User: The target is the probable septum site-determining protein MinC, from Bacillota.

Target sequence: MTHSLINFKGRKDGISIYIEEGSFQAIKDQLDIKIKNAGEFFKGAKVISIKGQKLTVEEVEELKEIIKNKYRMTIEDNEQEQEENKMEDIDPDLEAVPFIGIHEGSTKFIKTTVRSGQIIEYDGNVVVIGDINPGGMVVAKGNIVVLGSLRGIANAGSDGNRESIVAAFSLQPTQLRIADVIARKPDEDIQAPKWPEIARVYKDAVIIEPYLLKK

Starting binder: GLTREELERMMRNFLEFVPIFEELLEIAEENEELRAFLIAMIEIFEDMIEEFREIEDPEELEEAMEDDMEEFREVQRRFLERVREEEEEER

A model of the two together, with the target as the first chain:
Amino acid sequence: MTHSLINFKGRKDGISIYIEEGSFQAIKDQLDIKIKNAGEFFKGAKVISIKGQKLTVEEVEELKEIIKNKYRMTIEDNEQEQEENKMEDIDPDLEAVPFIGIHEGSTKFIKTTVRSGQIIEYDGNVVVIGDINPGGMVVAKGNIVVLGSLRGIANAGSDGNRESIVAAFSLQPTQLRIADVIARKPDEDIQAPKWPEIARVYKDAVIIEPYLLKK
Amino acid sequence: GLTREELERMMRNFLEFVPIFEELLEIAEENEELRAFLIAMIEIFEDMIEEFREIEDPEELEEAMEDDMEEFREVQRRFLERVREEEEEER
């Protein structure tokens, strides 16, 4: 059981970093791991806020230096330290009704393309109105719906929910993960899909052509 | 070109998108532009379903569905342009 102490969440003008209660050293350790795993995608990204519970000014400045110097991100100068999370206030107009069709949870709409170096993380469903380009990444606790081309990385059901889906108008991911099941780009001889597709877990594998395989 | 069987599989995937859009429409209850976008997408899906039912020839059906996908992209492009214009007005 690994509790996530630091979360990156995508916004229309950058990335917000949310810090949960925990030791400062544990928070730094998780930051290092997160950037090591997706560091190339973070390079050049803009951090618009760092929000968290009970960090001292000194601790916030140390995190800012790590983010700027070690991981090559930029930070807005109007950042403020906040007590406690803001999960219920992220975008109340777009999160009034849980997404019930496939999985419960609040839903975040990203009304732009997720570009190389951008990472969206959200503790719910993510709907991208646009594309996810190579080098872009979306991590969602729930479902991921891309109303466009998914060419980057999508990680749905990030807390282990295998019933999560990844749907796209063109599903061409560099990496696709649902819960603990990973799929990589299918055969390179296959033409880019022209039509919407849905990826699901079926019998311990991610399938892209759904359960219609049975006659 | 795609076979009729491949088109049928694709249409079933489209059908699974309809309830997704309907739930998104409920989430977007107070966002008129997002609702208009989602309604337009649902209407395009409904057109695809009608074409699948009425067109027997796989090549003709594929062409019609490609036209519908171009309409999806155009509707999305117009929506994203309006989003950018609103952000510029706020600045």

Reply: Every structure and binding effect here comes from computation rather than measurement.

User: Can I order the binder with p.Phe37Asn and p.Phe72Val without worrying about losing binding?

Reply: Yes, predicted binding holds steady, and the starting design remains the current lead. Phe37 lies against target Ile129 and Leu147, whereas the small, polar Asn only grazes Ile129. Val72 keeps Phe72's contact with target Phe169. The contacts don't explain why losing hydrophobic surface costs so little.

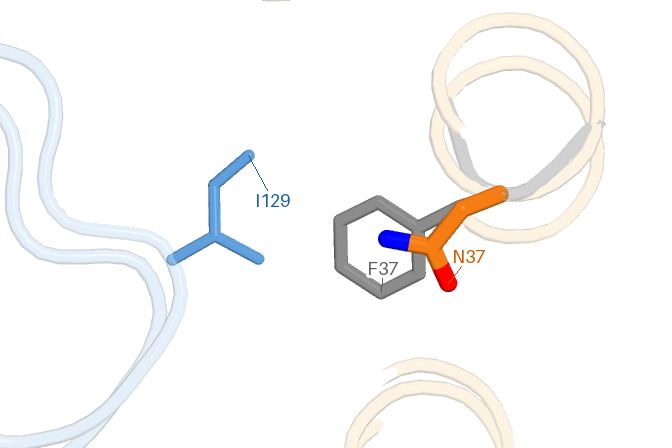
Substitution p.Phe37Asn beside target Ile129, with the old side chain gray, the new one orange and the target blue. Throughout, dashed lines are the polar contacts of just the one model drawn; a bond that most other predictions lack is treated as absent in the text.

User: Is the variant with p.Asn13Val and p.Glu23Arg a stronger binder?

Reply: Yes, it is predicted to be stronger and becomes the current lead. In the first helix, Asn13 touches target Pro210, while Val adds Ile198 and Glu209. Arg23 rests on target Ile102 instead of Gly101. The pose shifts, and binder Glu6 and Arg9 gain hydrogen bonds to the target's backbone. Nonpolar Val plausibly suits Ile198 and Pro210, though either substitution could be responsible.

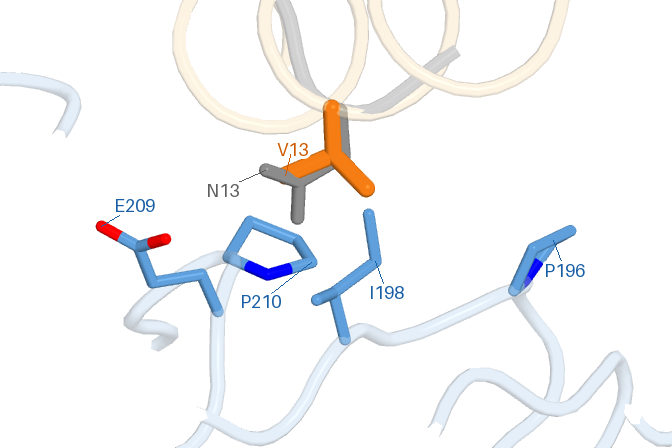
Substitution p.Asn13Val with target Pro196, Ile198, Glu209 and Pro210.

User: Would p.Met10Val with p.Ile20Leu hurt the binder's grip?

Reply: No, the modelled grip is about the same, and neither is kept. Val10 retains Met10's contacts with target Trp195, Pro210 and Leu212, and Leu20 meets target Ile102 and Val145 as Ile does. Both stay hydrophobic, which probably explains the tolerance.

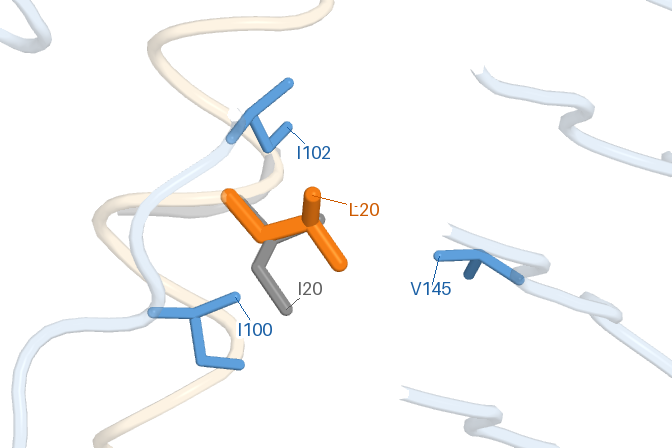
Substitution p.Ile20Leu with target Ile100, Ile102 and Val145.

User: Compared with the current lead, does p.Val13Tyr with p.Phe14Trp improve binding?

Reply: No, predicted binding declines, so both are dropped. Tyr13 keeps target Glu209 and Pro210 but loses Val's contact with Ile198. Trp14, like Phe, lies on target Trp195 and Pro196. The larger rings may fit this surface less well.

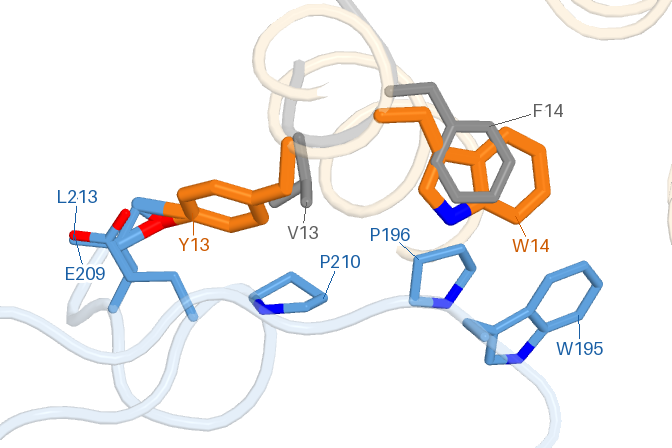
Substitutions p.Val13Tyr and p.Phe14Trp near target Trp195, Pro196, Glu209 and Pro210.

User: Would a design with p.Arg12Gln and p.Phe17Ser be preferred for engaging the target?

Reply: No, the current lead is expected to bind better. Phe17, in the first helix, covers target Ala167, Pro196 and Ile198, while Ser hardly reaches Ile198. Arg12 has no stable contact, and Gln only brushes target Leu94. Uncovering the hydrophobic patch beneath Phe17 is the likelier cause.

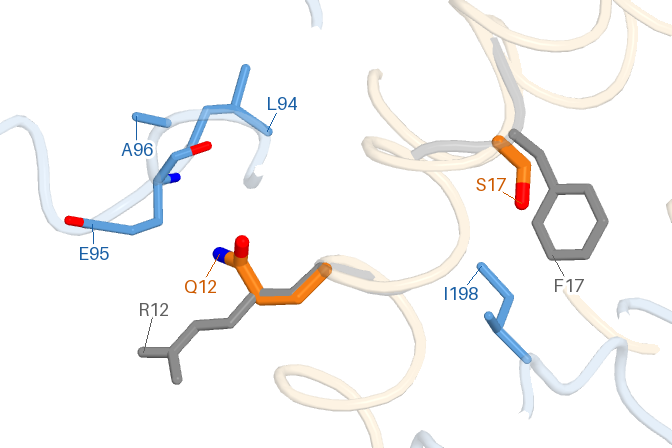
Substitutions p.Phe17Ser and p.Arg12Gln with target Leu94, Glu95, Ala96 and Ile198.

User: Do p.Leu15Tyr and p.Glu16Lys confer improved recognition?

Reply: No, predicted recognition is about the same, so neither is adopted. Neither Leu15 nor Tyr15 holds a steady contact. Glu16 forms a salt bridge with target Arg200 but sits near the like-charged Glu209, and Lys pairs with Glu209 instead. Exchanging one bridge for another may be an even trade.

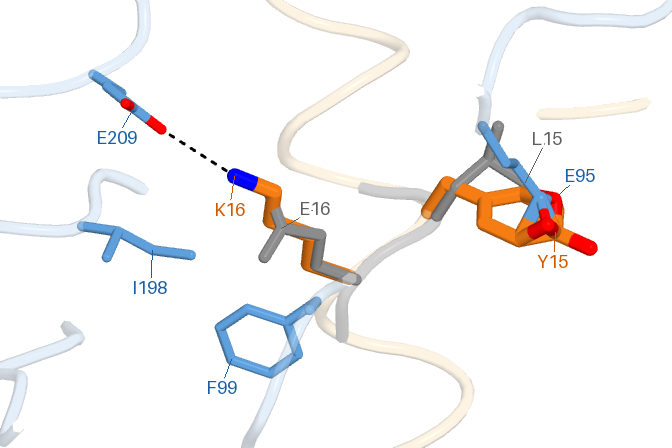
Substitutions p.Glu16Lys and p.Leu15Tyr with target Glu95, Phe99, Ile198 and Glu209.

User: Can I safely order p.Leu2Gln, p.Glu6Ala and p.Leu80Ile together?

Reply: No, predicted binding drops, and the current lead stays. Gln2 gives up Leu's contact with target Trp195. Ala6 loses Glu's hydrogen bond to the target's Leu213 backbone and most of its contact with Leu212. Ile80 still meets target Ile129, so the losses at the binder's N-terminal end look more relevant.

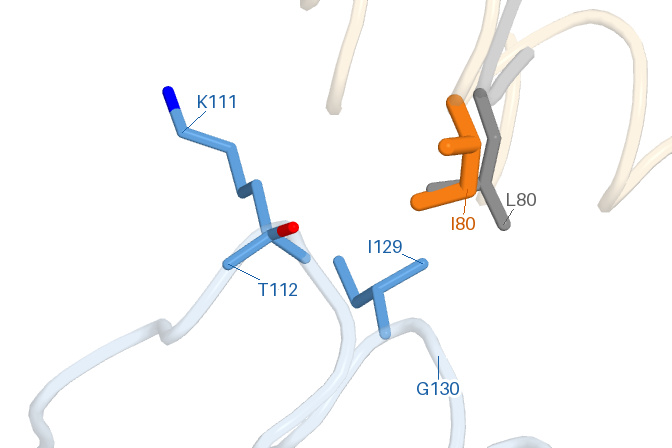
Substitution p.Leu80Ile with target Lys111, Thr112, Ile129 and Gly130.

User: Is a design with p.Met10Val, p.Leu24Phe and p.Leu38Phe stronger?

Reply: Yes, it is computed to be stronger and becomes the current lead. Phe24 keeps Leu's contacts with target Phe109 and Val127 and trades Ile102 for Val145. In the second helix, Leu38 has no lasting contact, but Phe reaches target Phe109. Val10 keeps target Trp195 and Leu212 while losing Pro210. Since Val10 also appears in an earlier, neutral design, the rings probably help by filling space over the target's hydrophobic strands.

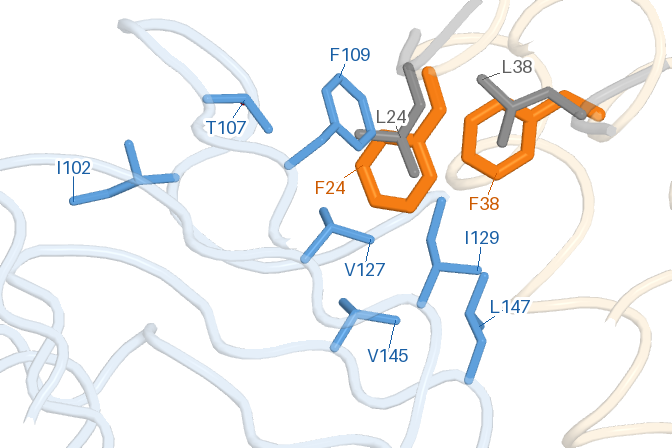
Substitutions p.Leu24Phe and p.Leu38Phe near target Phe109, Val127, Val145 and Leu147.

User: Would p.Ile20Met with p.Gln76Arg weaken the grip?

Reply: No, the predicted grip improves, making this the current lead. Met20 keeps Ile's contact with target Phe99 and adds Val145. In the third helix, Arg76 preserves Gln's contact with target Ile129 and its hydrogen bond to the Leu147 backbone, adding Gly130 and a salt bridge with Asp131. Both the charge pairing and Met's flexible reach could contribute.

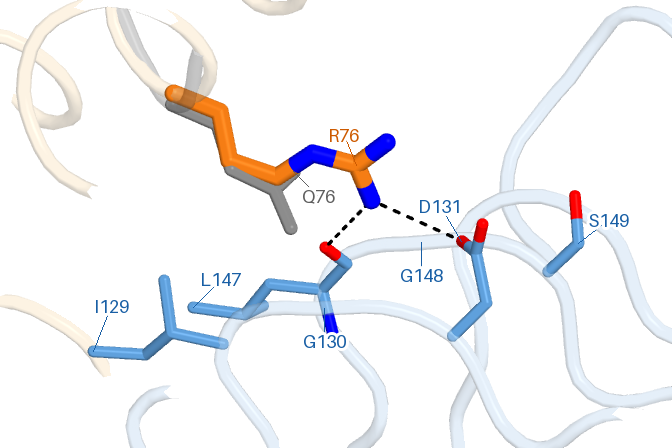
Substitution p.Gln76Arg near target Ile129, Gly130, Asp131 and Leu147.

User: Against the current lead, is binding improved by p.Asn31Asp and p.Asp67Asn?

Reply: No, computed binding is on a par, and neither is kept. Asn31, in a binder loop, skims target Lys111, and Asp forms a salt bridge with it. Position 67 has no stable contact either way. A bridge at the rim may add little because water competes for both charges.

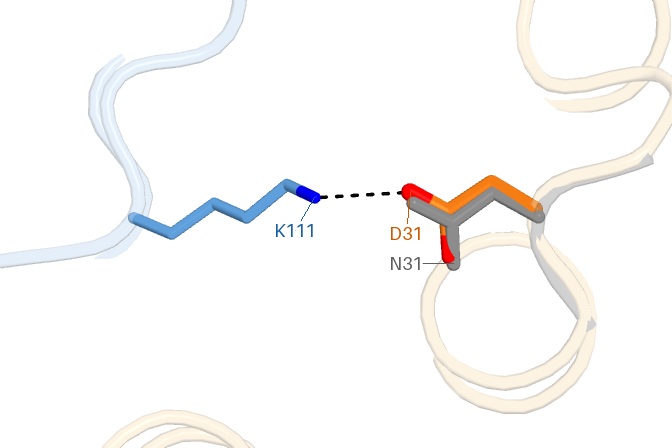
Substitution p.Asn31Asp beside target Lys111.

User: Would p.Glu26Arg, p.Asn31Asp and p.Glu33Met together be preferred?

Reply: No, neither design is predicted to bind better, so the current lead stands. Asp31 again bridges to target Lys111 without evident benefit, and binder positions 26 and 33 have no steady contacts before or after.

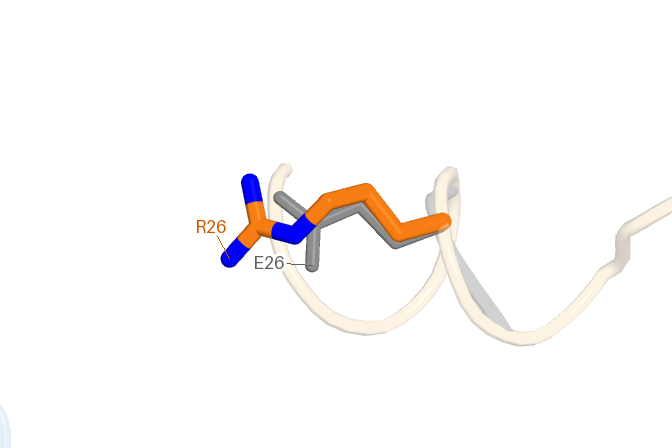
Substitution p.Glu26Arg, with no target residue close enough to draw.

User: Do p.Ile27Ala and p.Phe79Tyr improve recognition?

Reply: No, modelled recognition is much the same, and both are set aside. Ala27 keeps target Phe109 but loses Ile's contact with Thr107. Tyr79 lies on target Lys111 and Ile129, just as Phe does. Both positions appear to have some latitude.

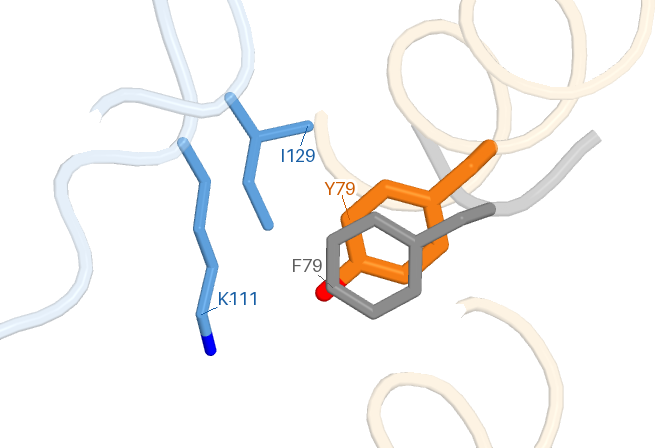
Substitution p.Phe79Tyr with target Lys111 and Ile129.

User: Can I order p.Arg12Leu, p.Arg53Asn and p.Ile55Lys without losing binding?

Reply: Yes, predicted binding holds steady, though the current lead is unchanged. Arg12 grazes target Asp93 and Leu94, whereas Leu meets target Phe41 and Phe42. Arg53 touches target Ile90, while Asn meets Phe41 and hydrogen-bonds to the target's Glu40 backbone. Position 55 stays unengaged. These new contacts lie outside the main site and bring no apparent gain.

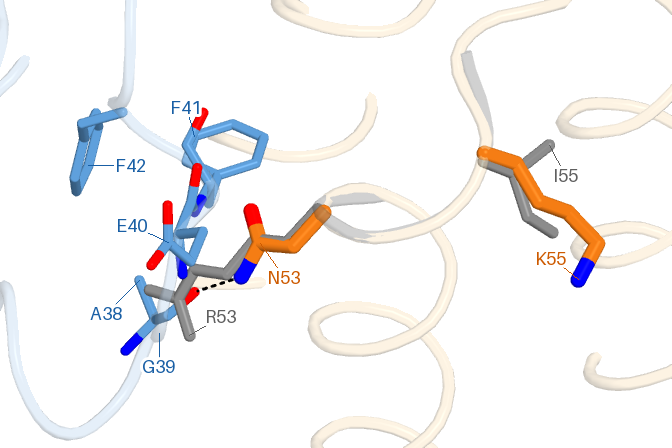
Substitutions p.Arg53Asn and p.Ile55Lys with target residues Ala38 through Phe42.

User: Is the variant with p.Glu54Ala and p.Glu59Asp stronger?

Reply: No, it is expected to bind about as well and is not adopted. Neither position has a stable target contact before or after, which is probably why.

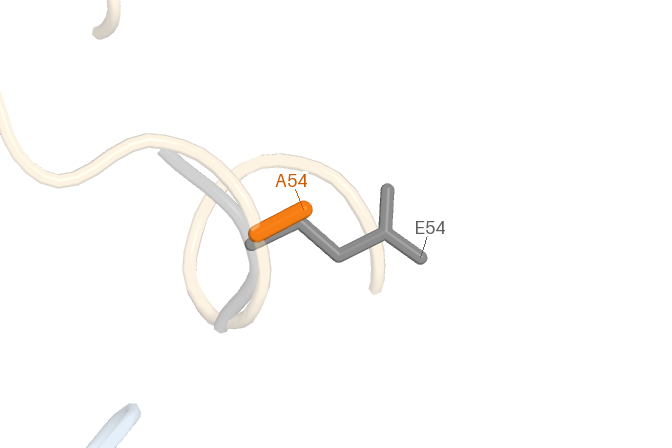
Substitution p.Glu54Ala, with no target residue near enough to show.

User: Would p.Val13Tyr, p.Met20Phe and p.Leu80Tyr hurt the grip?

Reply: Yes, predicted binding is far weaker, so none is kept. Tyr13 hydrogen-bonds to target Glu209 but again loses Ile198. Phe20 keeps target Val145 and exchanges Phe99 for Ile102 and Ile165. Tyr80 trades target Lys111 for Thr112 and hydrogen-bonds to the Ile129 backbone. The pose shifts, parting binder Phe45 from target Phe169 and binder Phe72 from target Leu147. The added bulk may disturb the fit, though no substitution is tested alone.

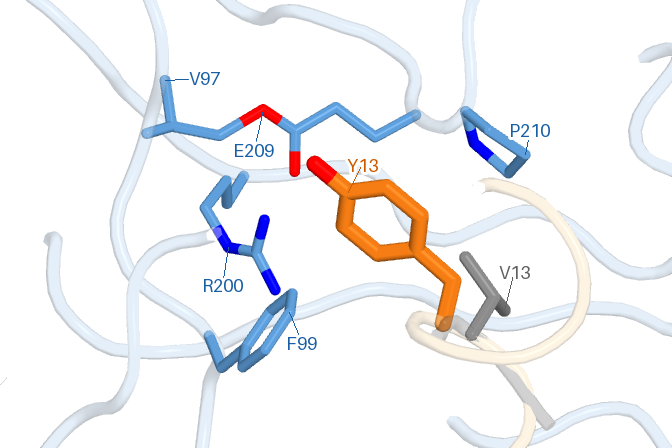
Substitution p.Val13Tyr with target Val97, Phe99, Arg200, Glu209 and Pro210.

User: Which design is best overall?

Reply: The current lead, carrying p.Met10Val, p.Asn13Val, p.Ile20Met, p.Glu23Arg, p.Leu24Phe, p.Leu38Phe and p.Gln76Arg. It is predicted to bind far better than the start, with a confidently modelled interface.

Final sequence: GLTREELERVMRVFLEFVPMFERFLEIAEENEELRAFFIAMIEIFEDMIEEFREIEDPEELEEAMEDDMEEFREVRRRFLERVREEEEEER

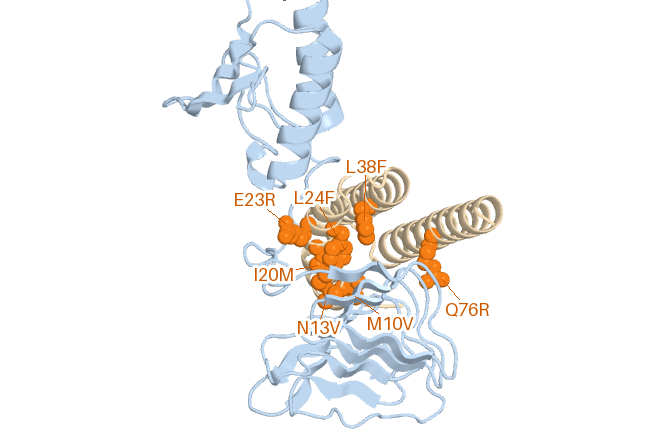
The final complex, with the target pale blue, the binder pale orange and side chains that differ from the start as orange spheres.

User: What does this target want from a binder?

Reply: The predictions favor broad hydrophobic coverage. Binder Phe24 and Phe38 cover the strands around target Phe109, while Phe17, Phe21 and Phe72 gather around target Phe169. Binder Leu2, Val10, Phe14 and Met69 lie against target Trp195. Compact, nonpolar Val appears to suit binder position 13, and flexible Met position 20. Among polar contacts, the favored design has binder Arg76 paired with target Asp131, and Glu62 and Glu66 with target Lys194.

The predictions argue against shrinking binder Phe17, stripping the contacts of Leu2 and Glu6, or placing Tyr at 13, especially with added bulk at 20 and 80, although these all come from combined substitutions. A salt bridge to target Lys111 and changes away from the main site bring no predicted gain.